Tuning a minibinder against the endoribonuclease YbeY

A phenylalanine sits in the middle of this site, on a helix that also presents leucines and a methionine, with polar side chains at one end and a lysine on a loop beyond the other. The target is endoribonuclease YbeY from unclassified Pelagibacteraceae, and the binder is a helical protein of 87 residues.

Target sequence: MKIKNKKFEIEFIGDTQLKKFLRDSKDRLKKLSEYFQILHQNEDQTMITIKIVSNEEIKILNKEFRNKNKVTDVLSFPDEHAAGDIAIADSYILNKNKSINAQNFFMLVGHGLLHLFGYTHYDKQSRSNMRFLENTFMLMLGLKKVHED

Starting binder: SALQEAKKKAVEIALEGDIATIVSELEKMVEELYQGEASKGLSDEEKLEILKFILAGFRFSQRLVAVEKGELDLSEVLEEIEEFLNN

This is the structural model for those sequences.
């Protein structure tokens, strides 16, 4: 499924469960796209691919590209890569009943996009900036803040 | 109007020198926009327009911090602010 604005396009790659969730979330996806259109400052990133992957697949990616042999929730690849520009581990977006958790899905997608657009959390100020931007898009989507003031 | 007041406040906040205070004030504006009683009558489009100004305030505050560190020229950032306010 693809979402598009004036500055870039996002393609989501995953199974039929993801495709159904995305169809049921079109309004939130449009709002998310508009939010990141405002934040989009890198004119080279006009085509963004977000791939939902298994825990085993993201562990392999994390070892290969970050030298860490462990599962993680999201990886961003600012350079072109077969895993897409953003890879998200499916176990981090699933409820116990295996349905997609909207709160977790949108938080990880937005977090990945922030990293892809050059936002970091290496120091106290950049962590504060990132918390603000994440809480902002979560509230815009009608979801709960993830970070405390 | 609520939109005009939000525009003014976002710019005034961005021109303050303390970045932690700026981010805290912008967060209060976001909470009022999406959770506040006065904003419930605004359409999604109107809220997005106000959010653009809140995010512009955030962006300009970061660029002014970069100017203070010697990483950017003040004149360039002031031109960006002026162009933003005139559009």
């Amino acid at each position: 499924m693809k979402i598009k604005n004036k500055k870039f396009e996002i393609e989501f790659i995953g199974d039929t469960q993801l495709k159904k969730f995305l169809r049921d979330s079109k309004d939130r996806l449009k709002k998310l796209s508009e939010y990141f259109q405002i934040l989009h400052q890198n004119e080279d990133q006009t085509m963004i691919t977000i791939k939902i992957v298994s825990n085993e697949e993201i562990k392999i990616l994390n070892k290969e590209f970050r030298n860490k042999n462990k599962v993680t929730d999201v990886l961003s690849f600012p350079d072109e890569h077969a895993a897409g520009d953003i890879a998200i581990a499916d176990s981090y977006i699933l409820n116990k009943n295996k349905s997609i958790n909207a709160q977790n899905f949108f938080m990880l997608v937005g977090h990945g996009l922030l990293h892809l657009f050059g936002y970091t959390h290496y120091d106290k100020q950049s962590r504060s900036n990132m918390r603000f931007l994440e809480n902002t898009f979560m509230l815009m989507l009608g979801l709960k803040k993830v970070h405390e003031d | 109007s609520a939109l005009q007041e939000a525009k003014k406040k976002a710019v005034e906040i961005a021109l303050e020198g303390d970045i932690a205070t700026i981010v805290s004030e912008l967060e209060k504006m976001v909470e009022e926009l999406y959770q506040g009683e006065a904003s419930k009558g605004l359409s999604d489009e109107e809220k997005l327009e106000i959010l653009k100004f809140i995010l512009a305030g955030f962006r300009f505050s970061q660029r002014l911090v970069a100017v203070e560190k010697g990483e950017l020229d003040l004149s360039e950032v002031l031109e960006e602010i002026e162009e933003f306010l005139n559009n």

Every structure and outcome here is a model's prediction, and none has been checked by experiment.

That central phenylalanine is the target's F132. The binder's second helix lies along it and reaches the target's L139, M140 and K145. The third helix also touches F132, and spans from the target's E34, Y35 and I38 to its N129. Each variant adds mutations to the parent sequence, meaning the best design so far, and is compared with it.

Variant 1. Under V30L and F58Y, predicted binding is impaired. On the binder's second helix, L30 keeps the valine's contacts with target F132 and T136. On the third, Y58 hydrogen-bonds to the backbone of target N129 but leaves L133. The binder's Q62 loses its hydrogen bond to N129, and its D44 loses a salt bridge to target K31. The extra bulk may crowd the interface, though either mutation could be responsible.

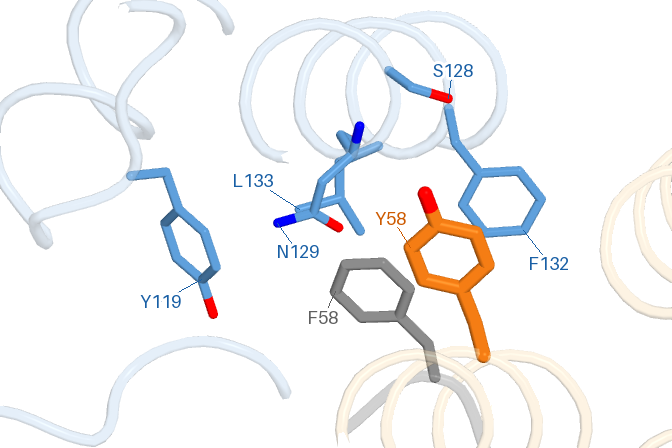
F58Y near target N129, F132 and L133, with the old side chain in gray, the new one in orange and target residues in blue. These views use one predicted model apiece and draw its polar contacts as dashes; some don't hold up in repeat predictions, and the text doesn't count them.

Variant 2. Within the binder, A20P and Y34W decrease the computed affinity. Position 20 only grazes target Q125 before and after, and W34 rests on target L139 and M140 as the tyrosine does. Elsewhere, binder V30 leaves F132 and binder Q35 leaves L139. Proline lacks a backbone NH and could disturb the second helix, or the larger ring could shift it.

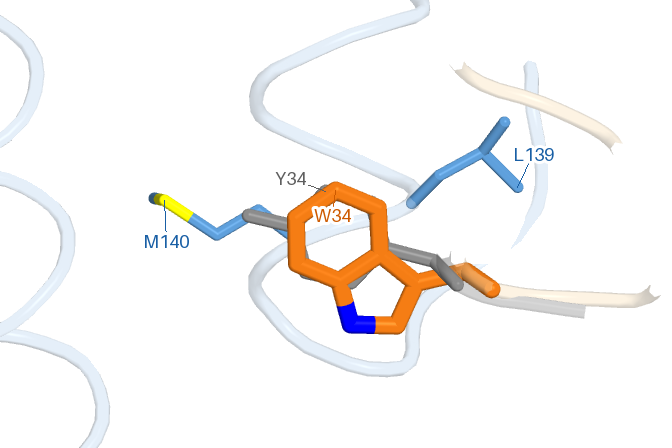
Y34W beside target L139 and M140.

Variant 3. With L48F and I54L, both on the third helix, the model rates the design about equal to the parent sequence. Binder L48 touches target E34, while F48 also reaches Y35, I38 and M140. Position 54 gives up a faint contact with target F132. There seems to be room for a ring at 48, but the wider contact brings this pair no advantage.

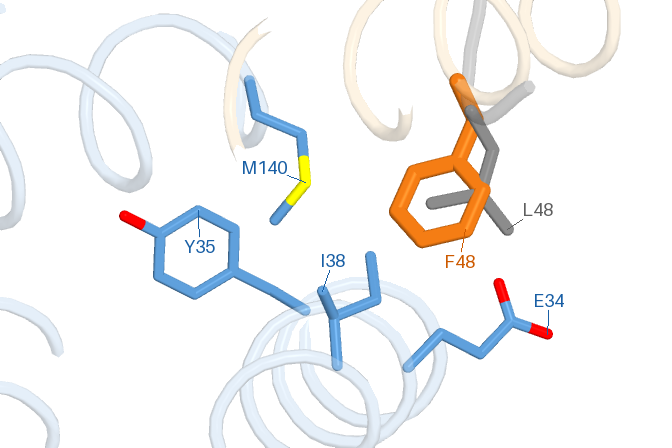
L48F among target E34, Y35, I38 and M140.

Variant 4. If V23A and Q62E are introduced, the predicted verdict is essentially no change. The shorter A23 no longer reaches target F132, and E62 drops the hydrogen bond to target N129. Meanwhile binder V30 picks up L139, and binder F84 picks up I38. Either the lost contacts are worth little or the new ones compensate.

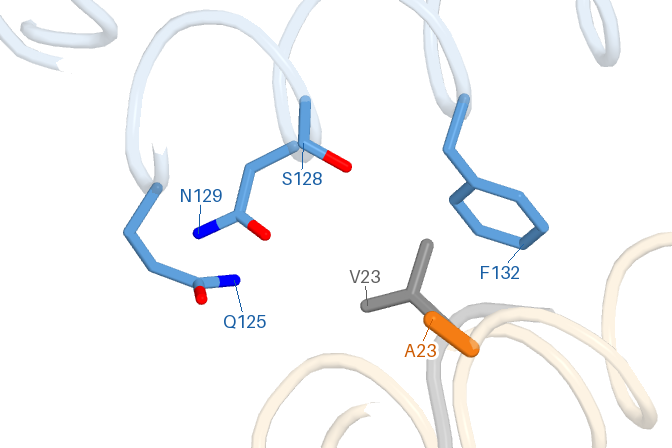
V23A near target S128, N129 and F132.

Variant 5. If the binder undergoes Y34D and F58W, the complex is expected to form less readily. Binder D34 makes a salt bridge with target K145 and keeps L139, but loses M140. W58 retains the phenylalanine's partners and adds target Y119, while binder V23 and V30 slip off F132 and T136, respectively. A charge may be a poor substitute for a ring on this greasy patch, and tryptophan may push the neighboring helix aside.

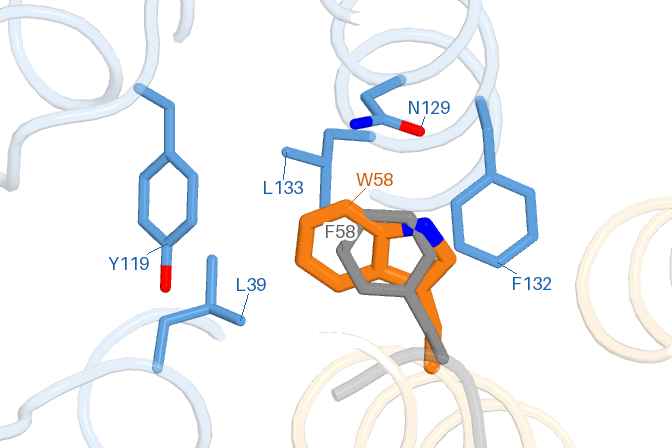
F58W among target Y119, N129, F132 and L133.

Variant 6. Modelled binding is preserved under Q62M and S75D. Binder M62 trades the hydrogen bond to target N129 for a nonpolar contact with target Y119. Position 75, on the fourth helix, has no lasting contact with the target in either form. Again, the bond made by glutamine looks dispensable.

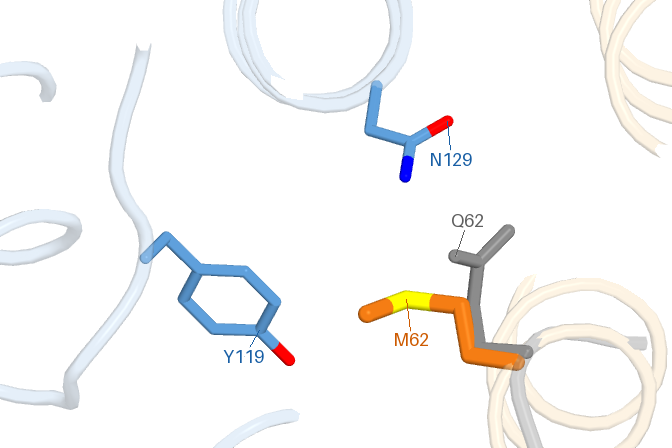
Q62M near target Y119 and N129.

Variant 7. The I19P and F60L mutations leave the predicted affinity about where it is. Binder I19 leans on target Q125, which the proline only brushes, and position 60 stays clear of the target. Position 19 lies near the start of the second helix, where proline is usually easier to accommodate.

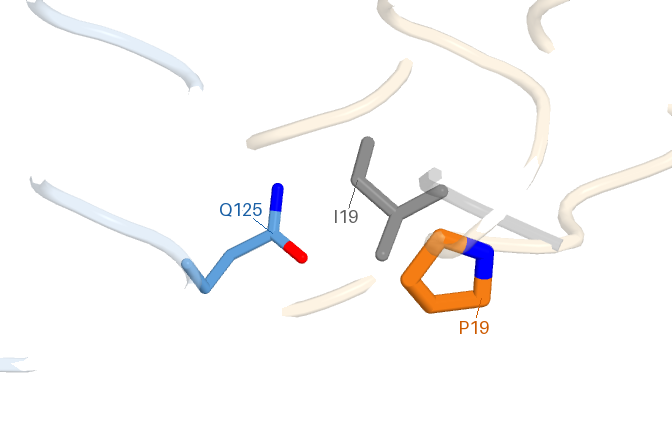
I19P beside target Q125.

Variant 8. Set against the parent sequence, I19V with R59Y computes as roughly equivalent. Binder V19 is a carbon shorter than isoleucine but still meets target Q125. At binder position 59, arginine and tyrosine both just skim target Q41. These peripheral positions appear forgiving.

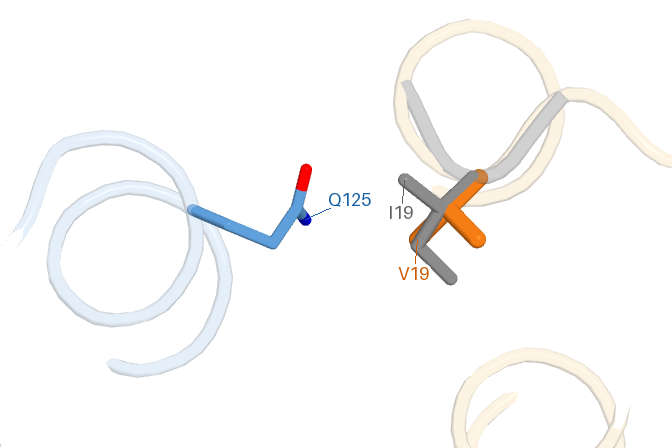
I19V beside target Q125.

Variant 9. Introducing E31K and F58Y brings a predicted impairment. Binder E31 forms a salt bridge with target K145, and the mutation replaces it with two positive charges side by side. Y58 this time keeps the phenylalanine's contacts with target N129, F132 and L133. Repulsion is a plausible cause, but F58Y also appears in variant 1, and its hydroxyl may be costly near nonpolar side chains.

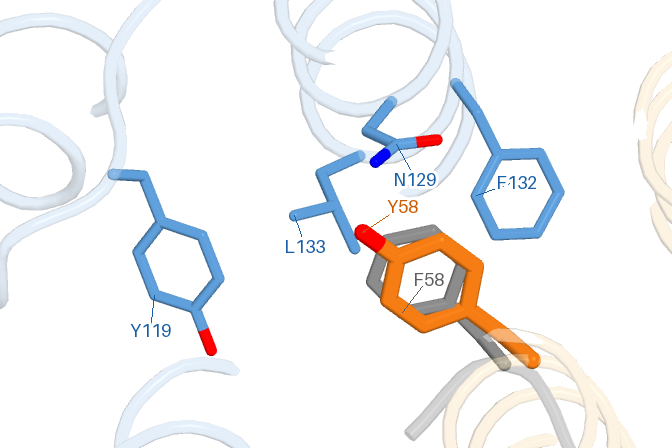
F58Y among target N129, F132 and L133.

Variant 10. With E27R and K52R, the complex is expected to form about as readily as before. Binder E27 lies on target F132, close to the like-charged target D149. R27 keeps F132 and turns that repulsion into a salt bridge, while binder R52 rests on target I38 as the lysine does. The better charge pairing yields no clear gain, perhaps because water weakens exposed salt bridges.

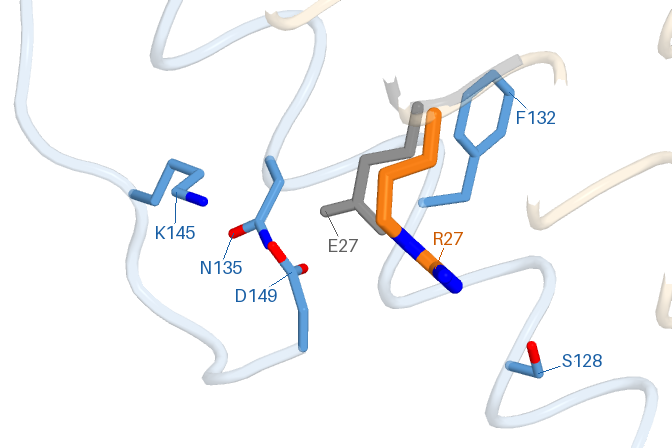
E27R near target F132, K145 and D149.

Variant 11. Predicted binding holds steady under V23Q and Q62K. Binder Q23 stays against target F132 and adds hydrogen bonds to the side chain and backbone of target S128. K62 still donates a hydrogen bond to target N129. The new bonds may only repay the cost of taking polar groups out of water.

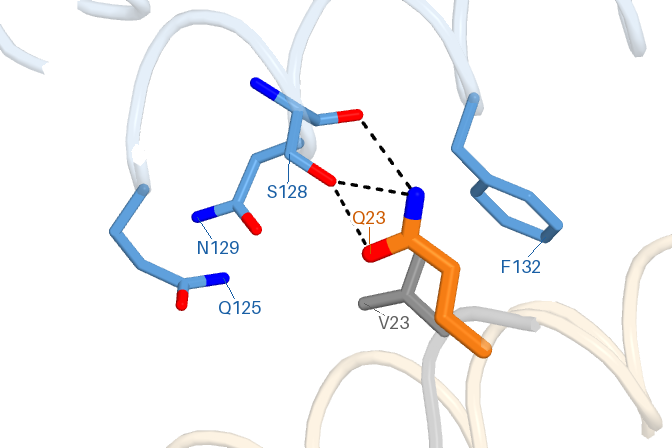
Position 23 in V23Q, near target S128 and F132.

Variant 12. Within the binder, V23L and Q62N increase the predicted affinity. L23 extends from target F132 to S128, and N62 hydrogen-bonds to target Q125 as well as N129. Binder V30 gains L139, while binder I19 and Q35 lose their contacts with Q125 and L139. Leucine probably fills the space better and suits a helix better than valine, but the credit cannot be divided. Both mutations enter the parent sequence.

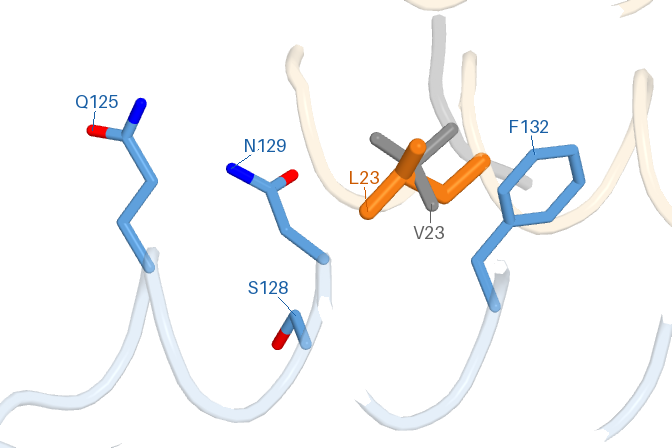
V23L beside target S128 and F132.

Variant 13. Compared with this new parent sequence, V30A with S61A is computed to be better. Binder V30 contacts target F132, T136 and L139, whereas A30 only brushes the last two. Position 61 makes no lasting target contact either way. Binder I19, E27 and E31 now settle on target Q125, N135 and L139, respectively, though N62 loses its bond to Q125. A smaller residue at 30 may let the second helix sit closer, and both alanines may stabilize their helices. Both are carried forward.

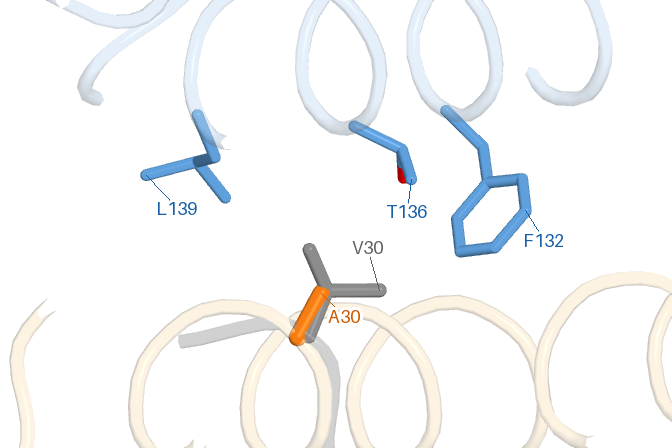
V30A facing target F132, T136 and L139.

Variant 14. If E27D and R59S are introduced, no real change in binding is predicted. In the parent sequence, binder E27 now touches target F132, hydrogen-bonds to N135 and forms a salt bridge with K145. The shorter D27 loses N135 but keeps the others, and position 59 stays off the target. The bond to N135 seems optional.

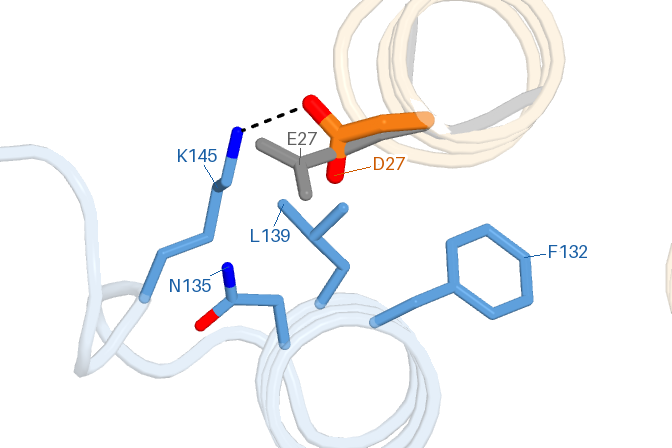
E27D near target F132, N135 and K145.

Variant 15. If the binder undergoes A30V and L48F, the modelled complex forms about as readily. The restored valine presses on target T136 and L139, while binder E31 leaves L139. F48 again spreads from target E34 to Y35, I38 and M140. Valine is therefore acceptable at 30 in this company, a caution against crediting V30A alone for variant 13.

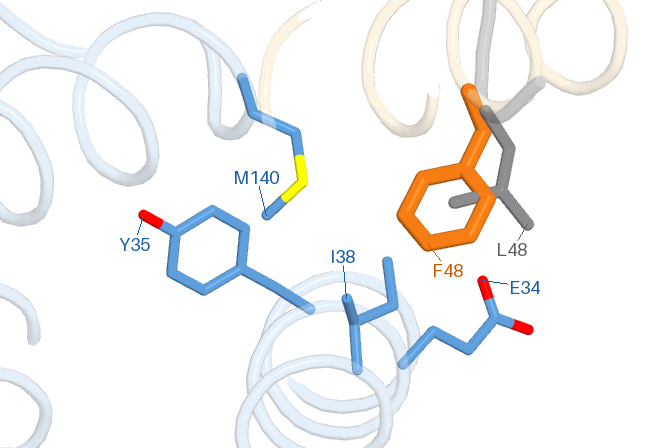
L48F against target E34, Y35, I38 and M140.

Variant 16. Under A30W and N62L, binding is predicted to be impaired. Binder W30 covers target T136, L139 and M140 and hydrogen-bonds to the backbone of T136. L62 cannot hydrogen-bond through its side chain and scarcely reaches target N129. Since variants 4 and 6 tolerate losing that bond, crowding at 30 is the likelier explanation, although neither mutation is tested alone.

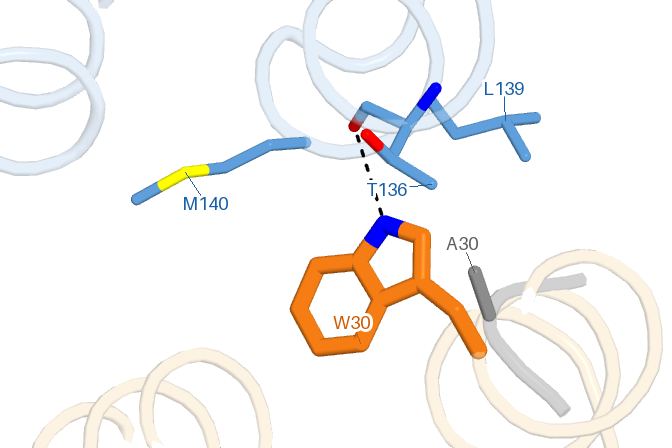
A30W against target T136, L139 and M140.

Variant 17. Together, L23Y and E27Y do not appreciably alter the computed affinity. Binder Y23 keeps target S128 and F132 and adds a hydrogen bond to N129. Y27 leaves F132 and lies across target N135, L139 and K145. The salt bridges from binder positions 27 and 31 to K145 both disappear, so aromatic contact may be compensating for lost charge pairing.

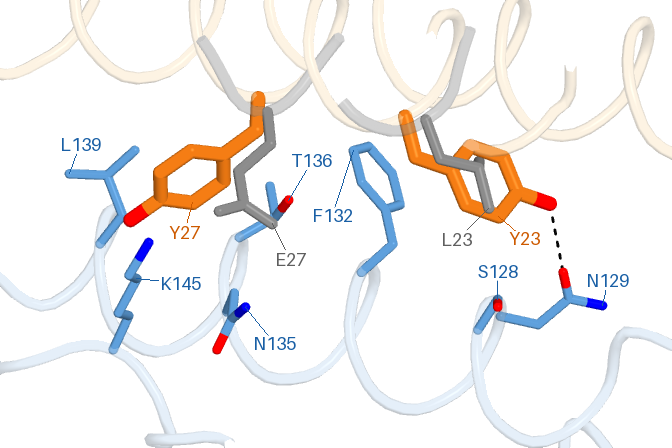
L23Y and E27Y near target S128, N129, F132, N135, L139 and K145.

The best design overall is variant 13, which carries V23L, V30A, S61A and Q62N. It ranks far above the starting binder, and its interface is predicted with confidence.

Final binder: SALQEAKKKAVEIALEGDIATILSELEKMAEELYQGEASKGLSDEEKLEILKFILAGFRFANRLVAVEKGELDLSEVLEEIEEFLNN

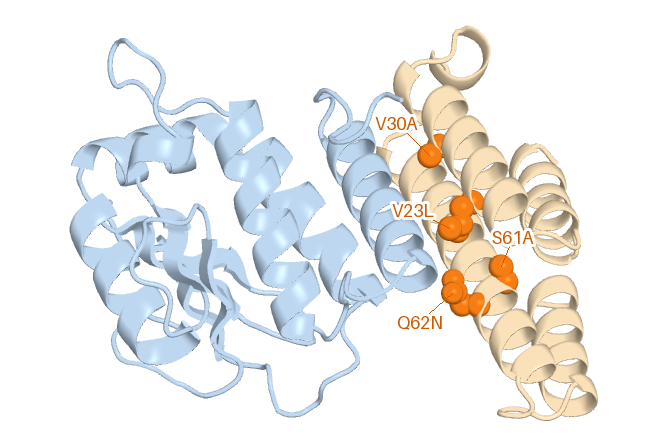
The final complex, with the target in pale blue, the binder in pale orange and the side chains that differ from the start as orange spheres.

So what does this target want? The predictions favor a nonpolar collar around its F132, made by binder L23, L26 and F58, with F58 also touching target N129 and L133. Binder Y34 covers target L139 and M140, while binder L48, L51, K52 and L55 lie along the target helix bearing E34, Y35 and I38. Between these patches, position 30 is best kept small, as alanine or valine.

At the rim, the predictions favor an acidic residue at binder position 31, facing target K145, and accept a range of side chains at 27. Leucine at 23 with asparagine at 62, which bonds to target N129, is the preferred pairing, although both positions tolerate alternatives. Alanine at 61 accompanies the best design without steadily touching the target.

The changes to avoid are tyrosine or tryptophan at 58, leucine or tryptophan at 30, replacing Y34, lysine at 31 and, possibly, proline at 20 or leucine at 62. Each appears only in variants predicted to bind less well, but always alongside another mutation, so the warnings are strongest where they recur, at 58, 30 and 34. On this surface, the predictions favor side chains that fit the available space, and added contacts alone are a poor guide.